The target was an acyl carrier protein from Streptosporangiaceae.

Target sequence: MSSEARADQDVRARIRSIILQVAPNPEGVRASETRLIEDLGYHSLALLELGFTMEDEFDLPPLDQAQVQHITTVEEVEDLVLDLLRASAEG

Starting binder sequence: SESEEERRRRRIFKRQARRFKRMLEFVEALLEENEGDEEKYEEYREIRDILLRRIEFAENGSGDEEDIKEVEEARKELQELIKAVA

Structure prediction before any mutation:
């Protein structure tokens, strides 16, 4: 249990690092509820590049629009990627 | 073995070509939408030109370690240009 929680936190930290690396405005990060578009300056090309980077980093299948269309915050990206990794490990 | 590693590298390499092509589709639409905005048009045109060169490289390359490294460097270059458009 404790090693799984630490692994999740390590993954979340890596995801946040990537989001800031790709972000047009990484200075917009906030202590809570950082928004991709409004705070970090993401636009359509940046969102596409973020998705490709996540797929490569975590060996994910291509992300489809239904999975991502409601995602607006950094935490929601973290949650999606962790959910996908858990589904892959169960397979 | 070396054959299995070669197949893995080729799959990674082909995956990058598809991604550059997907991004090209978005950039071509943005060029059309921004014909009246000289600064944005030029920024998207620069991105398009890099994508075209990288697609050609990815389709013609052997997928060895140097080719993969070059594609990774191209994506970092694209990341910087994409950030600058905003």
């Amino acid at each position: 249990m404790s090693s799984e929680a630490r692994a999740d936190q390590d993954v979340r930290a890596r995801i946040r690092s990537i989001i800031l690396q790709v972000a047009p405005n990484p200075e917009g990060v906030r202590a809570s509820e950082t928004r991709l578009i409004e705070d970090l300056g993401y636009h359509s090309l940046a969102l596409l590049e973020l998705g490709f980077t996540m797929e490569d980093e975590f060996d994910l299948p291509p992300l489809d629009q239904a999975q991502v269309q409601h995602i607006t915050t950094v935490e929601e990206v973290e949650d999606l990627v962790l959910d996908l990794l858990r589904a892959s490990a169960e397979g | 073995s070396e054959s299995e590693e070669e197949r893995r590298r080729r799959r990674i390499f082909k995956r990058q070509a598809r991604r550059f092509k997907r991004m090209l589709e978005f950039v071509e639409a943005l060029l059309e939408e921004n014909e009246g905005d000289e600064e944005k048009y030029e920024e998207y045109r620069e991105i398009r030109d890099i994508l075209l060169r990288r697609i050609e490289f990815a389709e013609n390359g052997s997928g060895d370690e140097e080719d993969i490294k070059e594609v990774e460097e191209a994506r970092k270059e694209l990341q910087e240009l994409i950030k600058a458009v905003a």

All structures here were modeled, and every effect on binding is a computed estimate that no experiment has tested.

The first variant carried M23R, which was predicted to impair binding severely compared with the starting design. Met23, on the binder's first helix, had rested against the target's Leu48, Glu49 and Phe52. With arginine there, the binder could not be placed reliably on the target. A charged group was probably a poor match for the leucine and phenylalanine, even with a glutamate nearby. The starting design remained the template, meaning the best design so far, on which the next substitution was made.

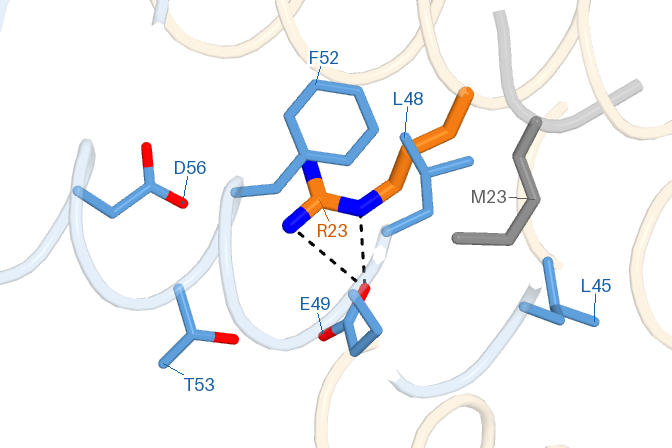
M23R near the target's Leu48, Glu49 and Phe52, with the old side chain in gray, the new one in orange and target residues in blue. The close-ups each come from a single predicted structure, whose polar contacts are dashed; the description keeps to bonds found in a majority of the models.

K83N, on the binder's third helix, was predicted to impair binding. Lys83 had hydrogen-bonded to the backbone of the target's Gln21 and lain along its Val22, Ala23 and Pro24, whereas the shorter asparagine found no lasting partner. The binder shifted, and its first helix traded contacts: Arg11 gained a salt bridge to the target's Asp59, while Arg19 lost one to the target's Glu55. The template kept its lysine.

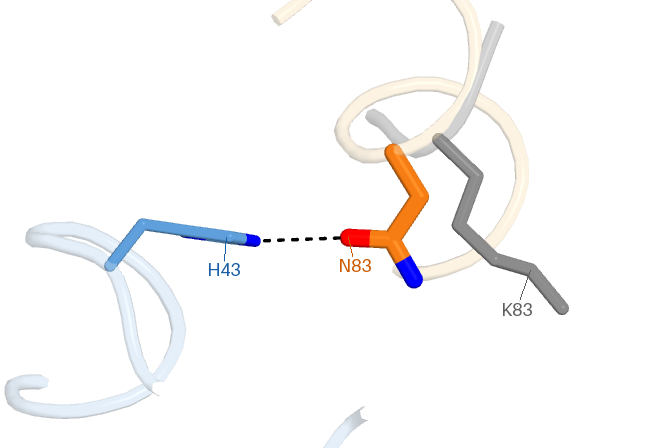
K83N beside the target's His43, with the old binder superimposed on the new pose.

With I82Q, predicted binding was greatly impaired. The binder's Ile82 had nestled against the target's Leu45, Ala46 and Glu49, with a backbone hydrogen bond to its His43. Glutamine put a polar amide into this largely nonpolar contact, a likely reason why no dependable complex emerged.

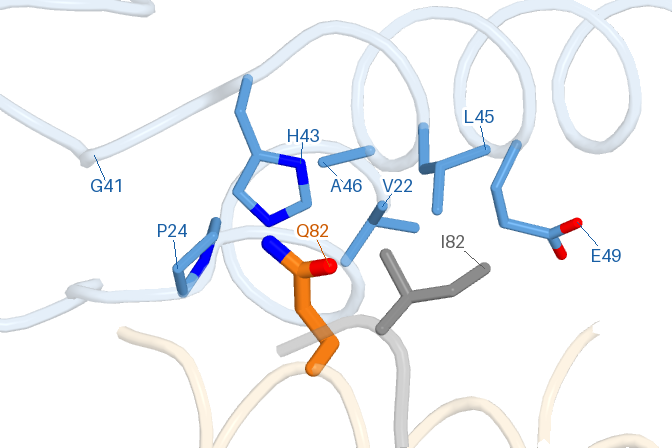
I82Q laid onto the earlier design's pose, near the target's His43, Leu45, Ala46 and Glu49.

Back on the first helix, R19F was predicted to impair binding. The binder's Arg19 had done two jobs, leaning on the target's Phe52 and forming salt bridges with its Glu55 and Asp56. Phenylalanine still touched the target's Phe52 and also reached Glu49, but a hydrocarbon ring cannot pair with carboxylates as arginine does. The added packing apparently did not repay the lost polar contacts.

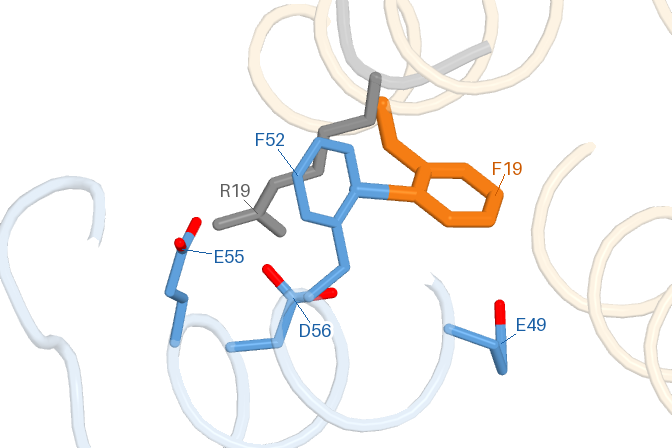
R19F with the target's Glu49, Phe52, Glu55 and Asp56.

At the same position, R19Q was predicted to improve binding. Glutamine stayed against the target's Phe52, added a hydrogen bond to that residue's backbone, and replaced the salt bridges to Glu55 and Asp56 with hydrogen bonds. Taken with the phenylalanine variant, this suggested that the site rewarded well-placed hydrogen bond donors and did not require a positive charge. This variant became the template.

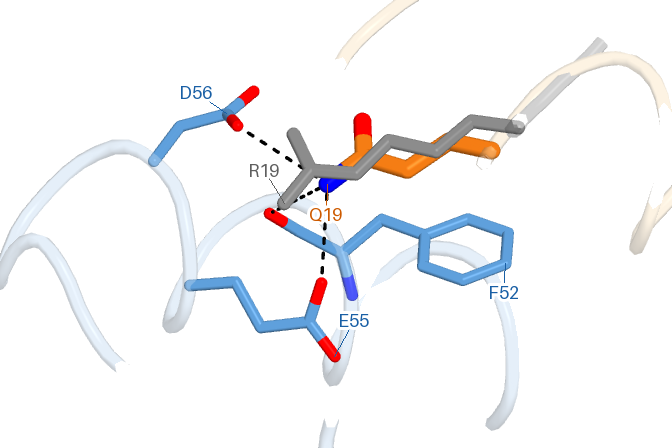
R19Q with the target's Phe52, Glu55 and Asp56.

On the new template, K83Y was predicted to impair binding sharply. Where the binder's lysine had followed the target from Gln21 to Pro24, tyrosine left the whole binding arrangement uncertain. A broad, rigid ring may have been unable to stand in for a slender, flexible chain with a charged tip.

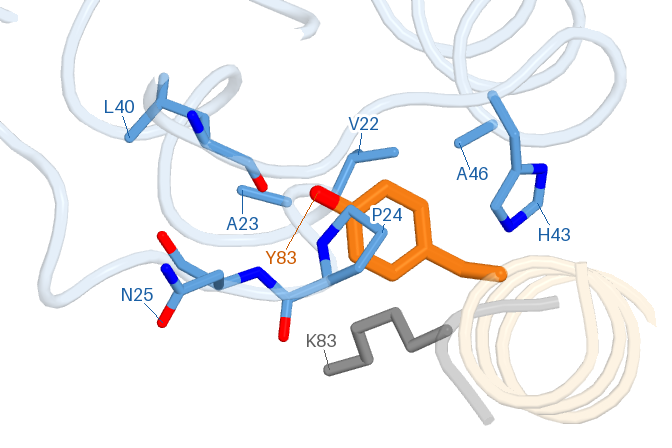
K83Y laid onto the earlier design's pose, near the target's Val22, Ala23, Pro24 and His43.

R18K left predicted binding essentially unchanged. Arg18, on the binder's first helix, had only grazed the target's Glu55 and Pro62, and lysine made no persistent contact. Elsewhere, the binder's Ile12 met the target's Asp56, and the binder's Gln19 lost its hydrogen bond to the backbone of the target's Phe52. The template retained Arg18.

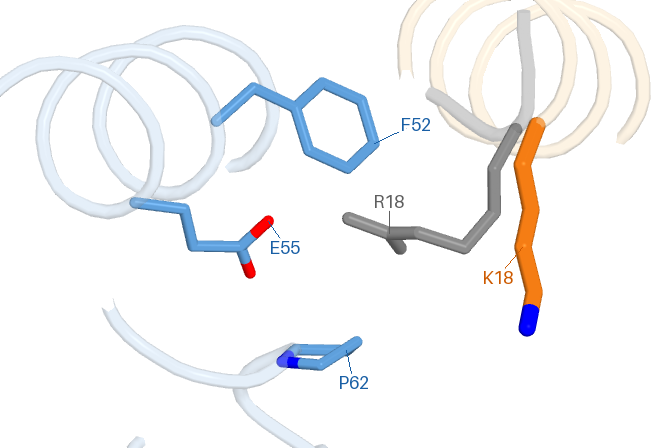
R18K near the target's Phe52, Glu55 and Pro62.

The substitution I82T was predicted to impair binding heavily. Threonine branches near the backbone as isoleucine does, but it is shorter and carries a hydroxyl. The variant had no trustworthy placement, which suggested that branching alone was insufficient and that the target's Leu45 and Ala46 needed more hydrocarbon against them.

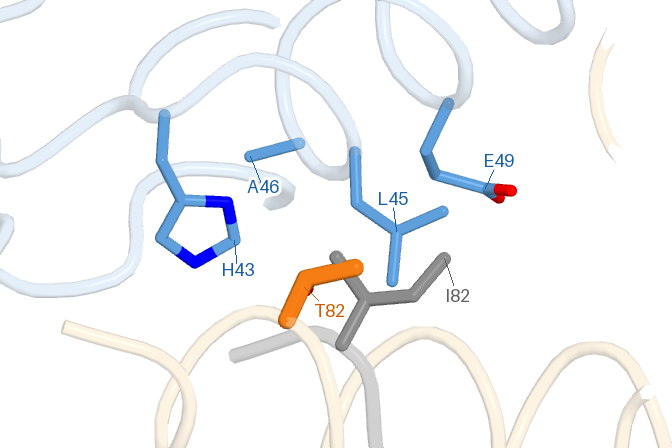
I82T with the target's His43, Leu45, Ala46 and Glu49.

K83E, a charge reversal, was predicted to impair binding severely. Glutamate kept none of the lysine's contacts with the target's Gln21 to Pro24, and the binder took up a different pose. Repulsion from an already acidic target surface was a plausible contributor, and would fit the milder penalty for neutral asparagine.

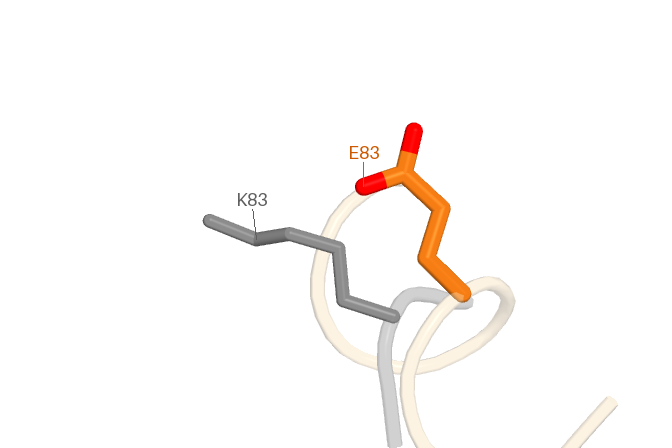
K83E with the old binder superimposed on the new pose and no target residue close enough to draw.

For I82Y, the prediction was greatly impaired binding. Tyrosine offered plenty of carbon surface, yet the binder found no convincing seat, perhaps because the ring was too bulky for isoleucine's place beside the target's Leu45, Ala46 and Glu49. Together with glutamine and threonine, it pointed to a need for both nonpolar character and a matching shape.

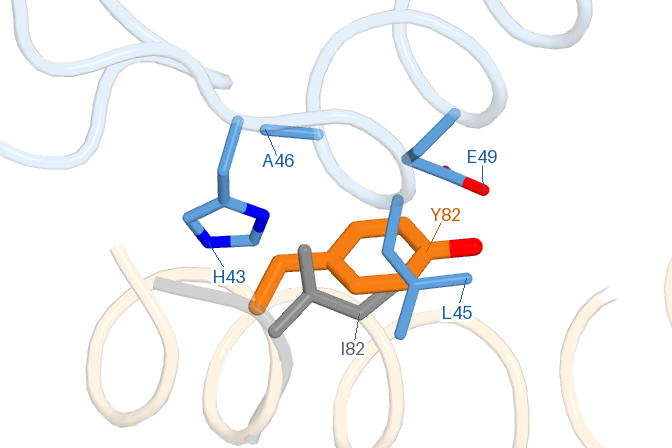
I82Y laid onto the earlier design's pose, beside the target's His43, Leu45, Ala46 and Glu49.

R18M made no appreciable difference to predicted binding. Methionine gave up the arginine's faint contact with the target's Glu55 and Pro62 and formed nothing steady in its place. Since lysine preserved the charge and methionine removed it with the same result, this binder position seemed to contribute little in this template. Arg18 again stayed.

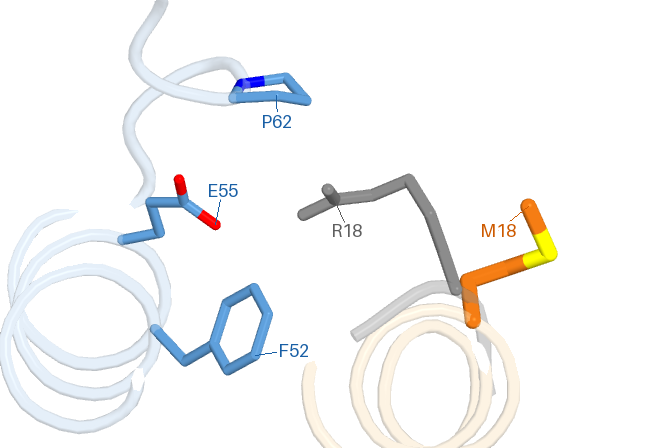
R18M near the target's Phe52, Glu55 and Pro62.

The K83V variant was predicted to impair binding by a wide margin. Valine touched the target's Leu45 instead of the stretch from Gln21 to Pro24, and the binder slid. Its Gln16 lost a hydrogen bond to the target's Asp56, and its Met23 came away from the target's Leu48 and Glu49. The binder's Glu72 also ended up near the target's Asp56, a meeting of like charges that probably added to the cost.

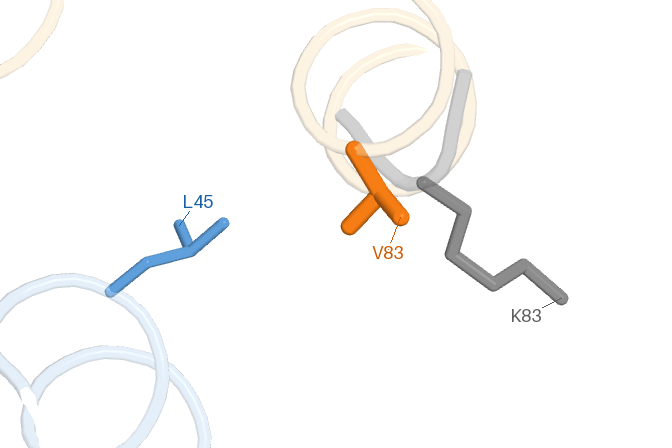
K83V beside the target's Leu45, with the old binder superimposed on the new pose.

R15Y, on the first helix, was predicted to impair binding drastically. The binder's Arg15 had formed salt bridges with the target's Asp56 and Asp59, where a helix gives way to a loop. Neutral tyrosine could not supply that pairing, and the complex became poorly defined. The arginine therefore looked like an electrostatic anchor, although this substitution altered shape as well as charge.

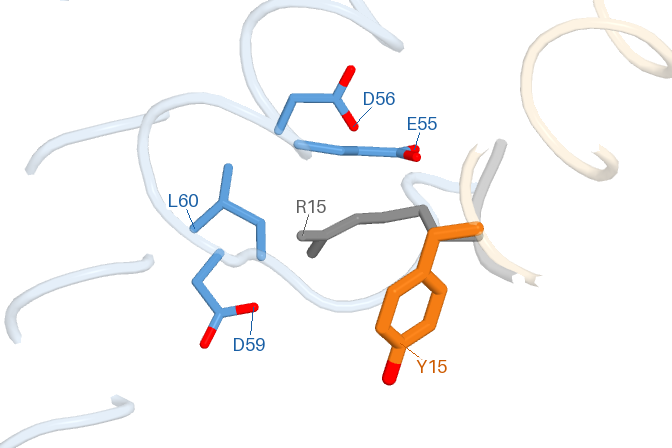
R15Y laid onto the earlier design's pose, near the target's Glu55, Asp56, Asp59 and Leu60.

M23R was then made on the template containing Gln19, and was again predicted to impair binding severely. This time the contacts could be read. Arg23 touched the target's Phe52 and formed salt bridges with its Glu49 and Asp56, but lacked methionine's contact with Leu48. The binder's Arg22 gained a salt bridge to the target's Glu55, while the binder's Arg75 lost its own to Glu49. The new arginine may have competed with Arg75 and paid heavily for shedding water, so extra salt bridges were no guarantee of a better design.

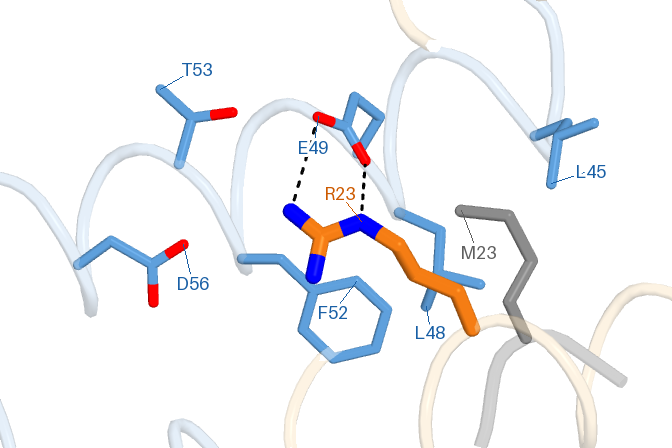
M23R among the target's Leu48, Glu49, Phe52 and Asp56.

One residue earlier, R22M was predicted to improve binding. The binder's Arg22 had touched only the target's Phe52, whereas methionine lay across both Leu48 and Phe52. A flexible, nonpolar chain plausibly suited that hydrophobic patch better.

The pose also shifted, bringing the binder's Arg15, Arg75 and Lys83 against the target's Glu55, Phe52 and Leu45, respectively. In exchange, the binder's Gln16 and Gln19 lost their respective hydrogen bonds to the target's Asp56 and Phe52 backbone, and the binder's Met23 left the target's Leu48. The gain may thus have reflected the whole rearrangement. This variant, carrying both R19Q and R22M, became the template.

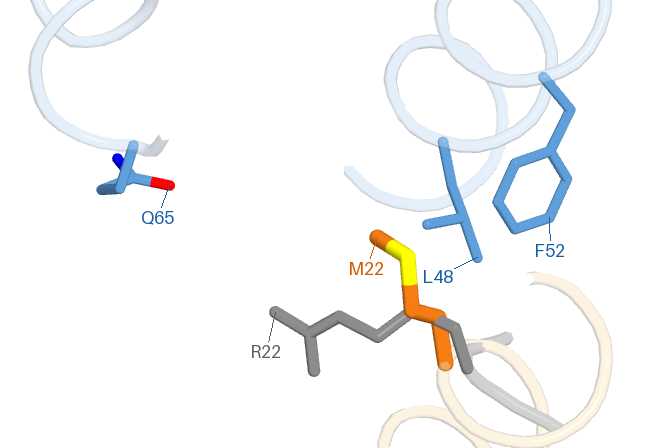
R22M with the target's Leu48, Phe52 and Gln65.

With R10K, predicted binding stayed about level. Neither arginine nor lysine at this point on the binder's first helix held on to the target, and the charge was conserved. The substitution was not carried forward.

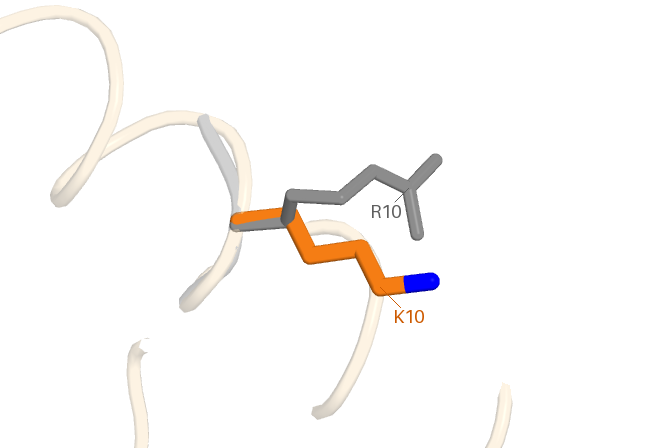
R10K, with no target residue close enough to draw.

E38P, on the binder's second helix, was predicted to have little effect on binding. Proline can disrupt a helix, but neither it nor the original glutamate engaged the target, and any local strain apparently did not reach the interface. The template kept Glu38.

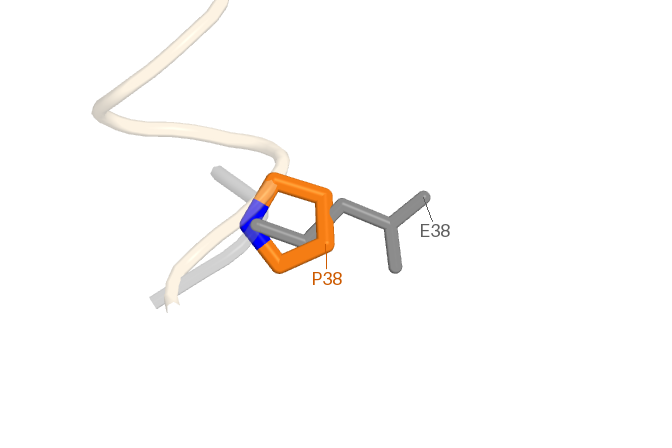
E38P, with no target residue near enough to appear.

E2L was predicted neither to improve nor to impair binding noticeably. It exchanged an acidic side chain for a greasy one in the loop at the binder's amino terminus, where neither had a regular partner on the target, and it was not retained.

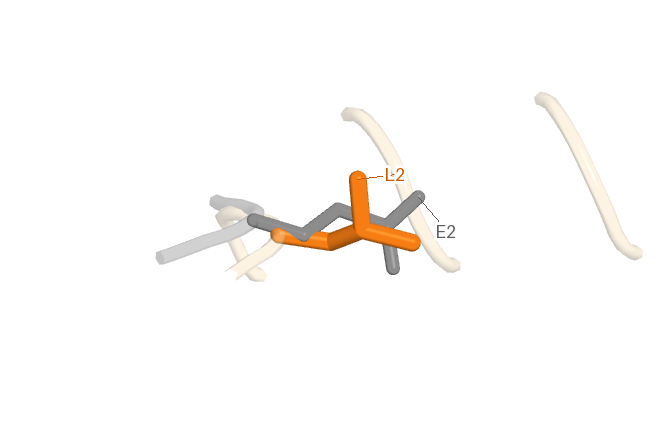
E2L, with no target residue within drawing range.

The best design overall was therefore the starting binder with R19Q and R22M. It was predicted to bind far better than the start, and its interface was modeled with confidence.

Final binder sequence: SESEEERRRRRIFKRQARQFKMMLEFVEALLEENEGDEEKYEEYREIRDILLRRIEFAENGSGDEEDIKEVEEARKELQELIKAVA

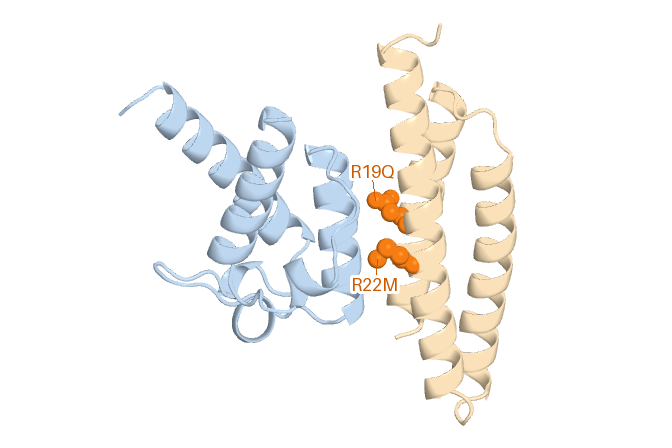
The whole final complex, with the target in pale blue, the binder in pale orange and the side chains changed by R19Q and R22M as orange spheres.

What the predictions favored was a binder that covered the target's Leu45, Leu48 and Phe52 with nonpolar side chains and met the neighboring acids with polar or positive ones. On the binder, Met22 and Met23 shared the target's Phe52, Met22 also reached Leu48, and Ile82 sat against Leu45. The binder's Phe26 joined this cover, although it was never varied. At binder position 19, glutamine was preferred, lying against the target's Phe52 while hydrogen-bonding to its Glu55 and Asp56.

Long, positive side chains were favored at binder positions 15 and 83. In the final model, Arg15 paired with the target's Asp56 and Asp59, and Lys83 with its Glu49. The binder's Arg11, Arg18 and Arg75 also made salt bridges, but Arg11 and Arg75 went untested, and Arg18 had been replaceable in the earlier pose.

The predictions argued against arginine at binder position 23, aromatic rings at 15 or 19, polar or oversized replacements for Ile82, and every tested replacement for Lys83, while substitutions away from the interface offered nothing. Although this face of the target was acidic, both predicted gains came from replacing an arginine beside its Phe52 with a neutral side chain suited to the immediate surroundings.